# A nanobody against a cytochrome c domain-containing protein

The target was a cytochrome c domain-containing protein from Thermodesulfobacteriota, or possibly one domain of it: MQVPWNEFRTIILLVSISALIAGCSTPQGNPEDGKRWYTMHNCFACHGPNGNDGKAPEINQPQMNFRSFLSIIRDANSPIMPKYPEEKIPKQDVADIYAWLKSK

The starting binder was a nanobody (VHH): QVQLVESGGGLVQAGGSLRLSCAASGSISSINTVGWYRQAPGKERELVAAIGVRDGSTYYADSVKGRFTISRDNAKNTVYLQMNSLKPEDTAVYYCAAFNADIRRLYWGQGTQVTVSS

Here is the predicted structure of the unmutated complex.
């Protein structure tokens, strides 16, 4: 009895594709650190304590990928929202905030 | 350097109230946010409430919303946490934290014990 080679190739390809998708994910963020940075940078003053309960646009459970989220943090193209360069909010801290908001 | 001194902790019966104080001194002109954290035995330190120094905006954790009130007295450089309707689950060491966003530095006080008996 022979094991079909095609079935092995199919299984290997599916596993490989899953690994590649996981490797292209957003930077690993810590939601507890994200809550800290969201709060300490006063994001709640405009976006509310949960990201959806202030006067500014809802940002909880963002539908955009991390790259797009980071771009908005750096420059929202808004006369109201401040720009946050790397030295004000490092990329890792932004990743933490993103993770926290996705959990909301 | 920023120094934070907490006071007002103690032992109180469930349903009671306490007011914590956090007096700040030193180079405090750059502090943008003051918060209260708490740490129960065997648990991670958790954010309870915060206040924006410039605009007075407030944040509360869901577990304390409606029972705790954070406020500030700018003349005394002091932030308060009024804790009402206290529960045994509120038992923890409470820490004041101050954040300087310009240099990304978080300063901590020494902590004050709050114990709520049933």
């Amino acid at each position: 009895m022979q094991v079909p080679w095609n079935e092995f190739r199919t299984i290997i390809l599916l596993v490989s594709i899953s690994a590649l998708i996981a490797g292209c994910s957003t930077p690993q963020g810590n939601p507890e650190d994200g809550k800290r940075w969201y709060t300490m940078h006063n994001c709640f003053a405009c976006h509310g304590p949960n990201g959806n309960d202030g006067k500014a646009p809802e940002i909880n459970q963002p539908q955009m990928n991390f790259r797009s989220f980071l771009s908005i943090i750096r420059d929202a193209n808004s006369p109201i929202m401040p720009k946050y360069p790397e030295e004000k909010i490092p990329k890792q801290d932004v990743a933490d905030i993103y993770a926290w908001l996705k959990s909301k | 350097q920023v120094q934070l001194v907490e006071s007002g902790g103690g032992l109180v019966q469930a349903g009671g109230s306490l007011r914590l104080s956090c007096a700040a001194s030193g180079s405090i002109s750059s502090i943008n946010t003051v918060g209260w954290y708490r740490q129960a035995p065997g648990k991670e330190r958790e954010l309870v409430a915060a206040i924006g120094v410039r605009d007075g905006s407030t944040y509360y954790a869901d577990s304390v919303k409606g029972r705790f009130t954070i406020s500030r007295d700018n003349a005394k450089n002091t932030v308060y946490l009024q804790m009402n309707s206290l529960k045994p689950e509120d038992t923890a060491v409470y820490y004041c934290a101050a954040f300087n966003a310009d240099i990304r530095r978080l300063y901590w006080g020494q902590g004050t014990q709050v114990t709520v008996s049933s």

Residues are numbered sequentially along each chain, not by an antibody scheme. All structures and binding effects described here were computed, not measured.

The site comprised a largely helical stretch of the target from K35 to P49, together with E87, K88, P90 and D93. At the start, binder N32 and T33 in CDR1 hydrogen-bonded to the backbone of target M40, whose side chain lay among binder T33, Y37, F99 and L106. CDR2 covered target F44, A45 and P49. CDR3 reached the other segment, where binder D102 formed a salt bridge with target K88.

Each candidate carried substitutions made in the running best, initially the starting nanobody.

## The surface from target W37 to P49

The first candidate combined S57Y, F99I and L106W. Predicted effect on affinity: detrimental. Binder S57 had rested against target F44 and A45, while binder F99 and L106 shared target M40. The new complex could not be modelled reliably. Two bulkier side chains may have crowded the interface, but no single substitution could be blamed.

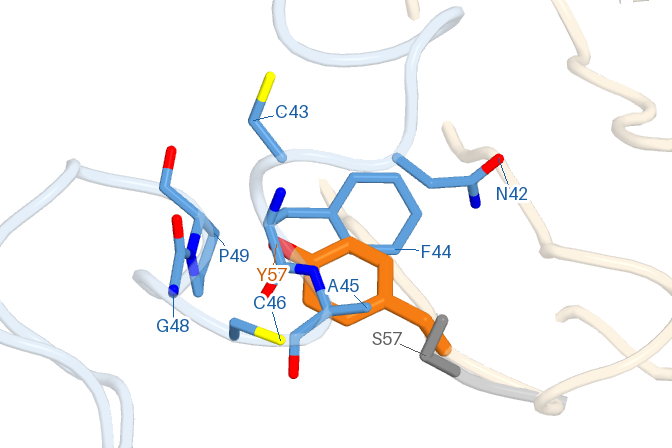
S57Y laid onto the earlier pose near target F44 and A45, with the old side chain gray, the new one orange and target residues blue. Here and below, any dashes link polar atoms that lie close in one sampled model; the description keeps to bonds found in a majority of the models.

Consider F99L, A101P and R104H. Relative to the running best, predicted affinity was raised. Binder R104 had hydrogen-bonded to the backbone of target E87 and lain against K88 and P90. Histidine kept the latter contacts, reached target W37, and hydrogen-bonded instead to D93 and the K88 backbone. Binder L99 retained target M40 and H41 but lost W37, and position 101 stayed peripheral. A compact ring able to both pack and hydrogen-bond plausibly suited this mixed surface, although its contribution was not isolated. All three substitutions were carried forward.

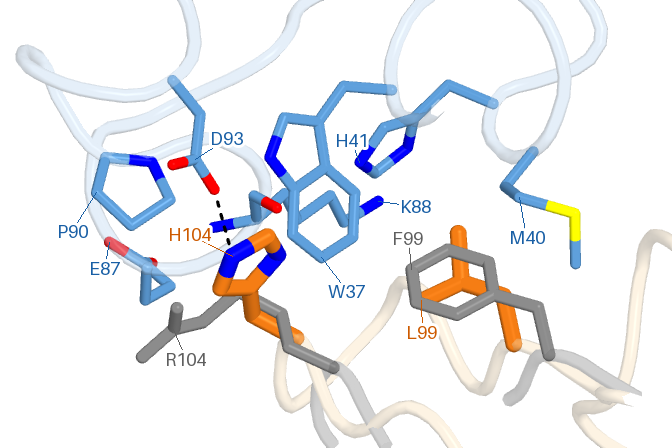
R104H and F99L beside target W37, M40, H41, K88 and D93.

The predicted effect of T33L, S57T and L99Y on binding was strongly detrimental. In the running best, binder T33 hydrogen-bonded to the target M40 backbone and binder S57 to target N42, while binder L99 met target M40 and H41. No dependable pose emerged. Leucine lacks threonine's hydroxyl and tyrosine needs more room than leucine, so either change may have mattered.

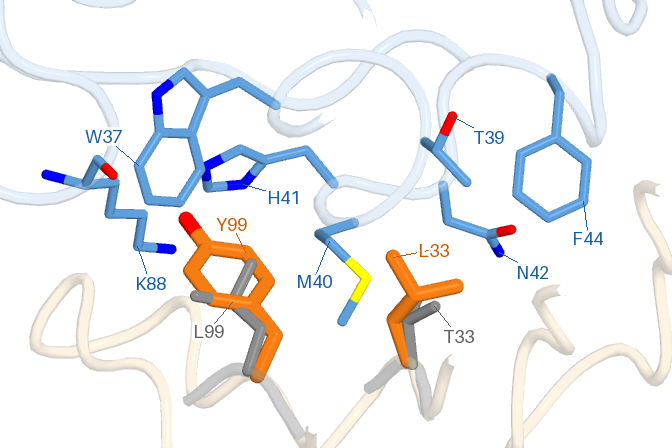
L99Y and T33L laid onto the earlier pose near target M40 and H41.

Next came Y59L with L99M. Expected effect on affinity: beneficial. Leucine at binder position 59 gave up tyrosine's hydrogen bond to target K35 and its contact with T39, but kept the nonpolar F44 and P49. The flexible methionine added target W37 to M40 and H41. Elsewhere, binder H104 gained a hydrogen bond to target H41 and packing with D93, and binder L106 reached target R36, while binder N32 lost its bond to the target backbone. A closer CDR3 fit may have outweighed the losses. Both substitutions were kept.

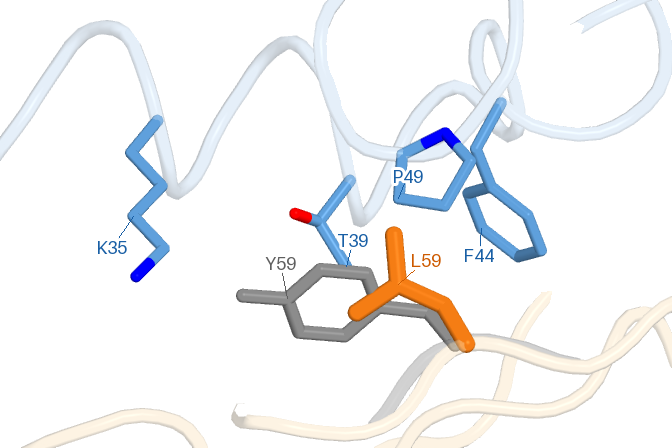
Y59L beside target K35, T39, F44 and P49.

## CDR1 and CDR3 around target M40 and H41

Consider N32Q with G35T. Predicted affinity fell far below that of the running best. Binder N32 had only grazed target M40, H41 and N42, and binder G35 had just reached target M40. The candidate could not be placed with confidence. Possibly there was no room for a branched side chain where glycine had been.

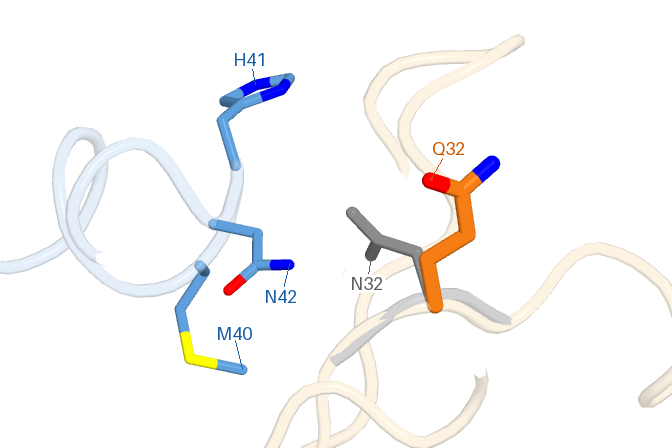
N32Q laid onto the earlier pose near target M40, H41 and N42.

The computed effect of T33F, G35R and P101Y on binding was strongly detrimental. All three added bulk, at binder positions 33 and 35 beside target M40 and at 101 near target H41 and K88. No reliable complex was obtained. Crowding, loss of the threonine hydroxyl and a charge beside methionine were all plausible causes.

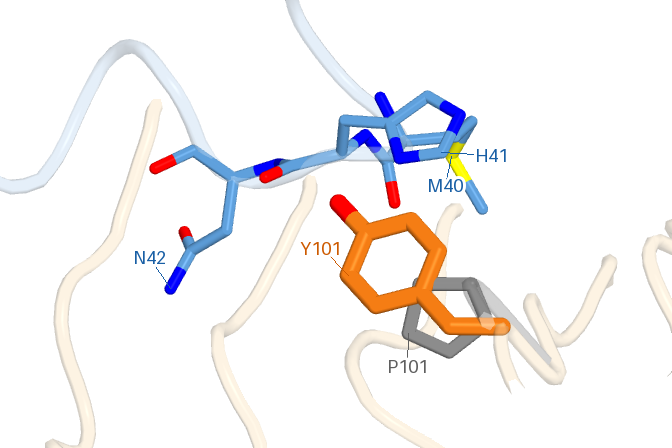
P101Y laid onto the earlier pose near target M40, H41 and N42.

Another candidate paired T58I with H104Q. Predicted effect on affinity: strongly detrimental. Binder T58 had merely brushed target F44, whereas binder H104 had hydrogen-bonded to target H41, D93 and the K88 backbone. The new contacts were uncertain, but the old ones pointed toward position 104, where glutamine could offer hydrogen bonds but no ring to lie against target W37 and P90.

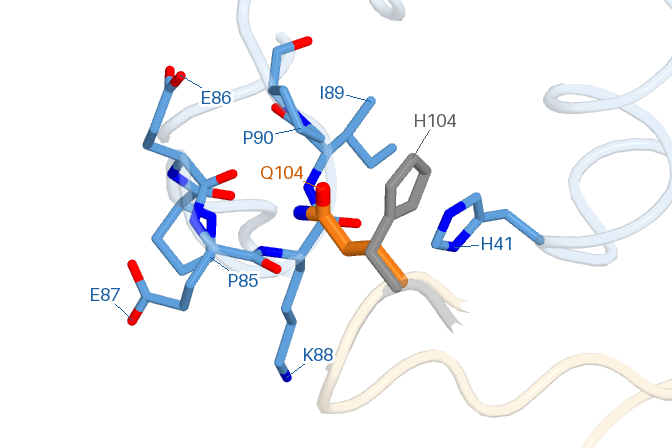
H104Q laid onto the earlier pose near target H41, K88 and P90.

Consider N32L with M99L. Relative to the running best, modelled affinity was raised. Binder L32 settled against target H41 and N42, which asparagine had only skimmed. The return to leucine at 99 gave up target W37, and the recently gained contacts of binder H104 and L106 disappeared. Binder Y37 and L59 gained packing with target R36 and T39, respectively. Since L99 had been present in an earlier running best, L32 was the novel feature, and it may have helped by covering the flat faces of polar side chains. Both substitutions were carried forward.

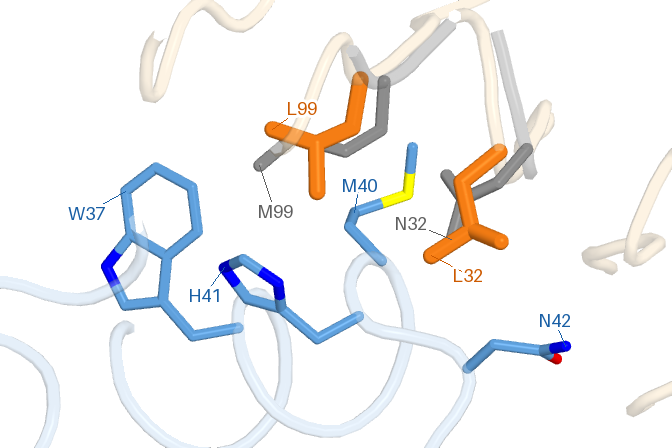
M99L and N32L beside target W37, M40, H41 and N42.

## Target F44 and its neighbors

The predicted effect of S57I and T58M on binding was roughly neutral. Isoleucine exchanged serine's hydrogen bond to target N42 for nonpolar contact with F44, keeping A45. Binder position 58 remained at the fringe of target F44. Gain and loss apparently balanced, and the running best was unchanged.

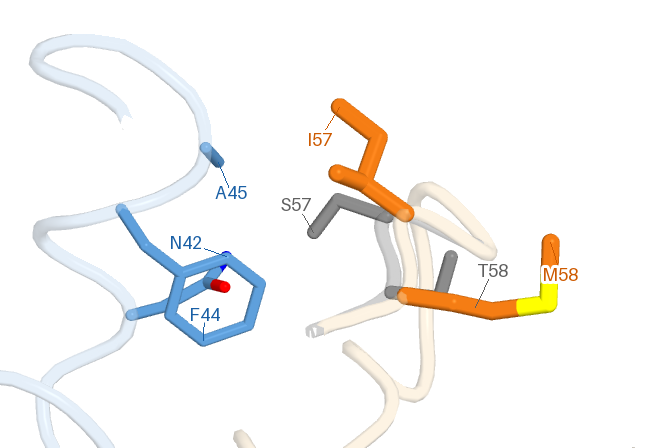
S57I and T58M beside target N42, F44 and A45.

A50P was then combined with A98G. Computed effect on affinity: strongly detrimental. Binder P50 added target T39 to alanine's contact with F44, while binder L59 lost T39. Glycine at 98 lost a faint contact with target M40, and binder H104 gained packing with target D93. These small shifts did not explain so large a decline. Proline restricts a backbone and glycine loosens it, so the nanobody's own fold may have suffered.

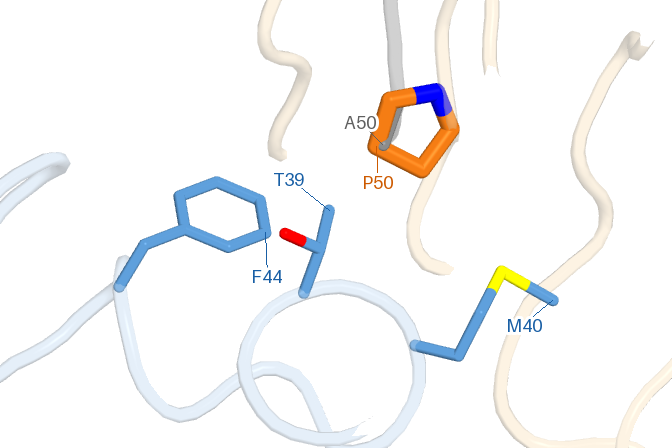
A50P beside target T39, M40 and F44.

Consider T33I with T58V. Predicted affinity was greatly lowered relative to the running best. Both substitutions preserved threonine's branching but removed its hydroxyl, and no trustworthy pose resulted. Binder T58 had made little contact, whereas binder T33 had hydrogen-bonded to the target M40 backbone, which an isoleucine side chain cannot do.

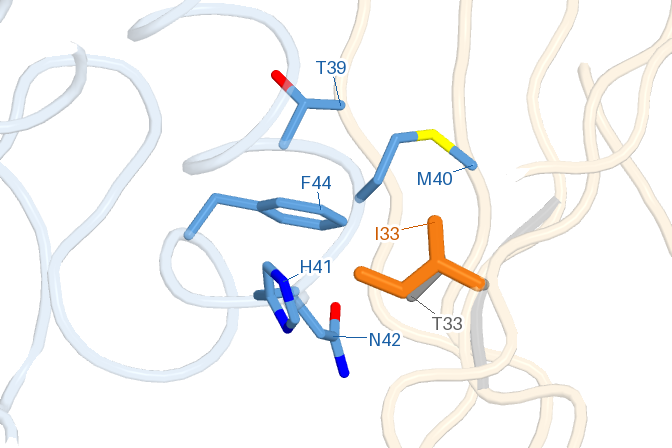
T33I laid onto the earlier pose near target T39, M40 and F44.

The modelled effect of L32Y and T58V on binding was detrimental. Tyrosine made no stable contact where leucine had covered target H41 and N42, and binder L59 lost target T39. Valine, like threonine, only brushed target F44. Because this candidate held a pose despite T58V, T33I became the likelier cause of the preceding result.

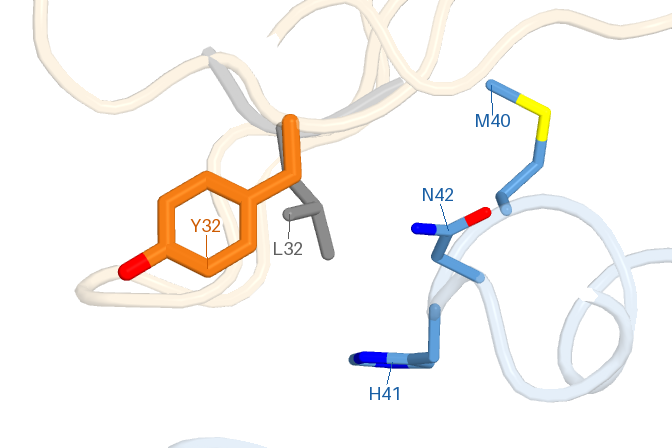
L32Y beside target M40, H41 and N42.

## From target M40 across to K88 and D93

The next candidate carried G35I and L99W. Expected effect on affinity: strongly detrimental. Both binder positions had faced target M40, with L99 also meeting target H41. The binding arrangement was left unresolved. Enlarging both residues may have overfilled the space around the methionine.

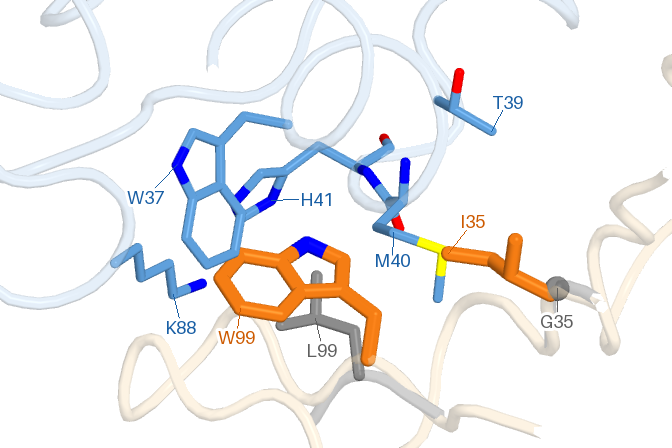
L99W and G35I laid onto the earlier pose near target W37, M40 and H41.

Consider L32T, V34I and H104N. Against the running best, computed affinity was sharply lowered. Binder V34 had scarcely met target M40, but binder L32 had covered target H41 and N42, and binder H104 had spanned target W37, K88, P90 and D93. Asparagine may have been too short to do the same, though no reliable model was available to show it.

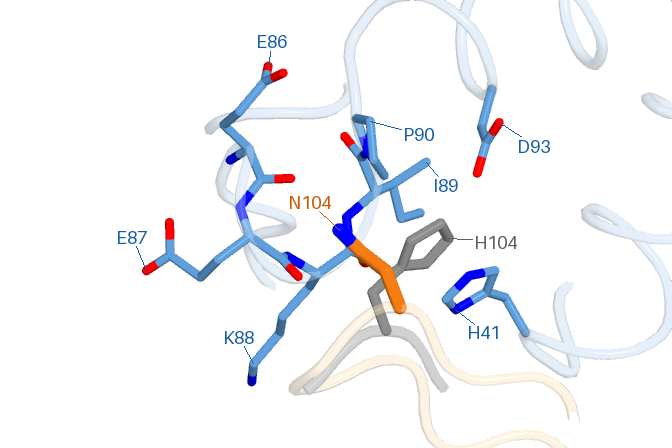
H104N laid onto the earlier pose near target K88, P90 and D93.

The predicted effect of L99W and P101E on binding was strongly detrimental. Binder P101 had lain loosely by target H41, E87 and K88, where glutamate would encounter both like and opposite charges. No convincing complex formed in the model. This second decline with L99W suggested, without proving, that tryptophan was too large for leucine's place against target M40 and H41.

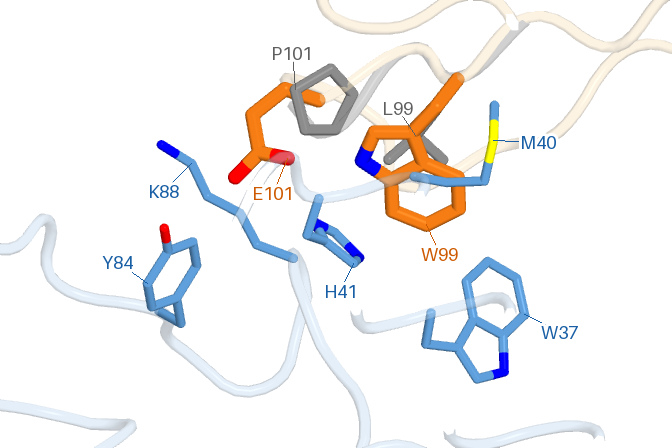
L99W and P101E laid onto the earlier pose near target M40, H41 and K88.

L59Y, H104Q and L106W were tried together. Modelled effect on affinity: strongly detrimental. The candidate's position on the target was uncertain. Tyrosine at binder position 59 had been accommodated in the starting design, so suspicion fell on losing the histidine's contacts and on enlarging binder L106, which had fitted against target W37 and M40.

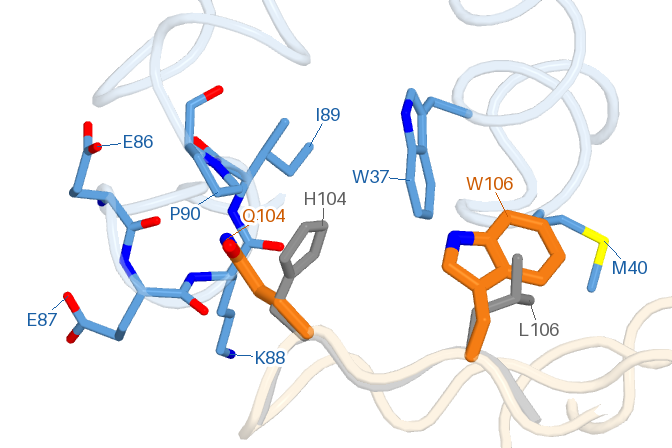
H104Q and L106W laid onto the earlier pose near target W37, M40, K88 and P90.

Consider L32P with D55E. Relative to the running best, predicted affinity was lowered. Proline gave up leucine's packing with target H41 and N42. Binder E55 preserved aspartate's hydrogen bond to target N42 and added contact with A45. However, the bond from binder T33 moved from the backbone of target M40 to that of T39, binder S57 lost its bond to target N42, and binder L59 lost target T39. Proline may have reshaped CDR1, although the longer acid could also have shifted the fit.

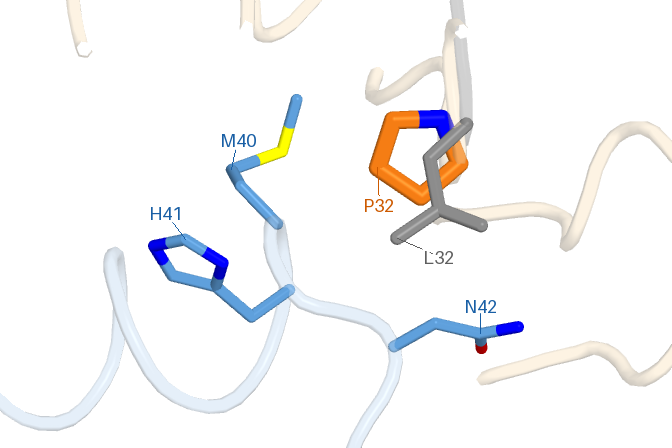
L32P beside target M40, H41 and N42.

The expected effect of A97V and H104V on binding was strongly detrimental. Binder A97 had been only marginally in contact with target M40. Valine at 104 could not reproduce histidine's side-chain hydrogen bonds to target D93 and the K88 backbone. With no credible pose, that loss could not be distinguished from crowding at 97.

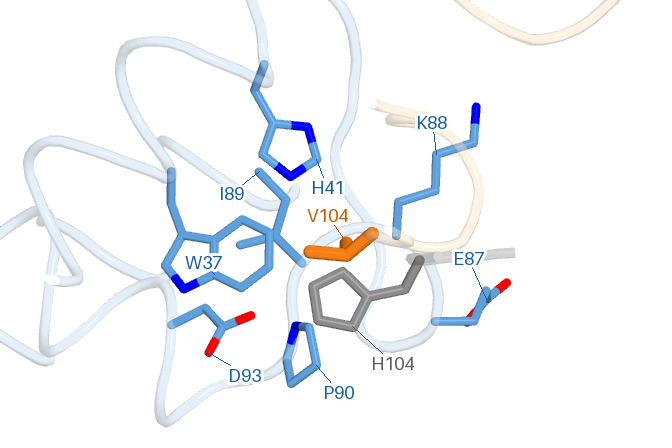
H104V laid onto the earlier pose near target W37, K88, P90 and D93.

## The interface as a whole

The best design overall carried N32L, Y59L, F99L, A101P and R104H. It was predicted to bind far better than the start, with moderate confidence in the modelled interface.

Its sequence was: QVQLVESGGGLVQAGGSLRLSCAASGSISSILTVGWYRQAPGKERELVAAIGVRDGSTLYADSVKGRFTISRDNAKNTVYLQMNSLKPEDTAVYYCAALNPDIHRLYWGQGTQVTVSS

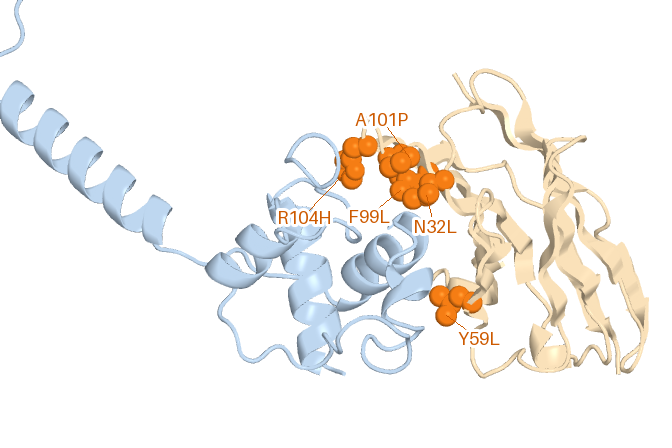
The final complex, with the target pale blue, the binder pale orange and side chains that differ from the start as orange spheres.

The predictions favored a binder that surrounded target M40 with moderately sized nonpolar side chains, L99 and L106, alongside framework Y37. Methionine also served at 99. Binder T33 supplied both packing and a hydroxyl for the target backbone, and leucine at 32 covered target H41 and N42.

On one flank, the favored arrangement set binder A50 and L59 against target F44 and binder L47 against target T39. Binder D55 and S57 hydrogen-bonded to target N42, although the serine's bond appeared exchangeable for nonpolar contact. On the other flank, binder D102 paired with target K88, and histidine at 104 combined ring packing with hydrogen bonds to target D93 and the K88 backbone.

The predictions disfavored candidates that replaced binder T33 or H104, added a side chain at G35, or placed tyrosine or tryptophan at 99 or tryptophan at 106. The same held for tyrosine or proline at 32 and for A50P with A98G. Every candidate carried several substitutions, so these preferences remain inferences, strongest where the pattern recurred.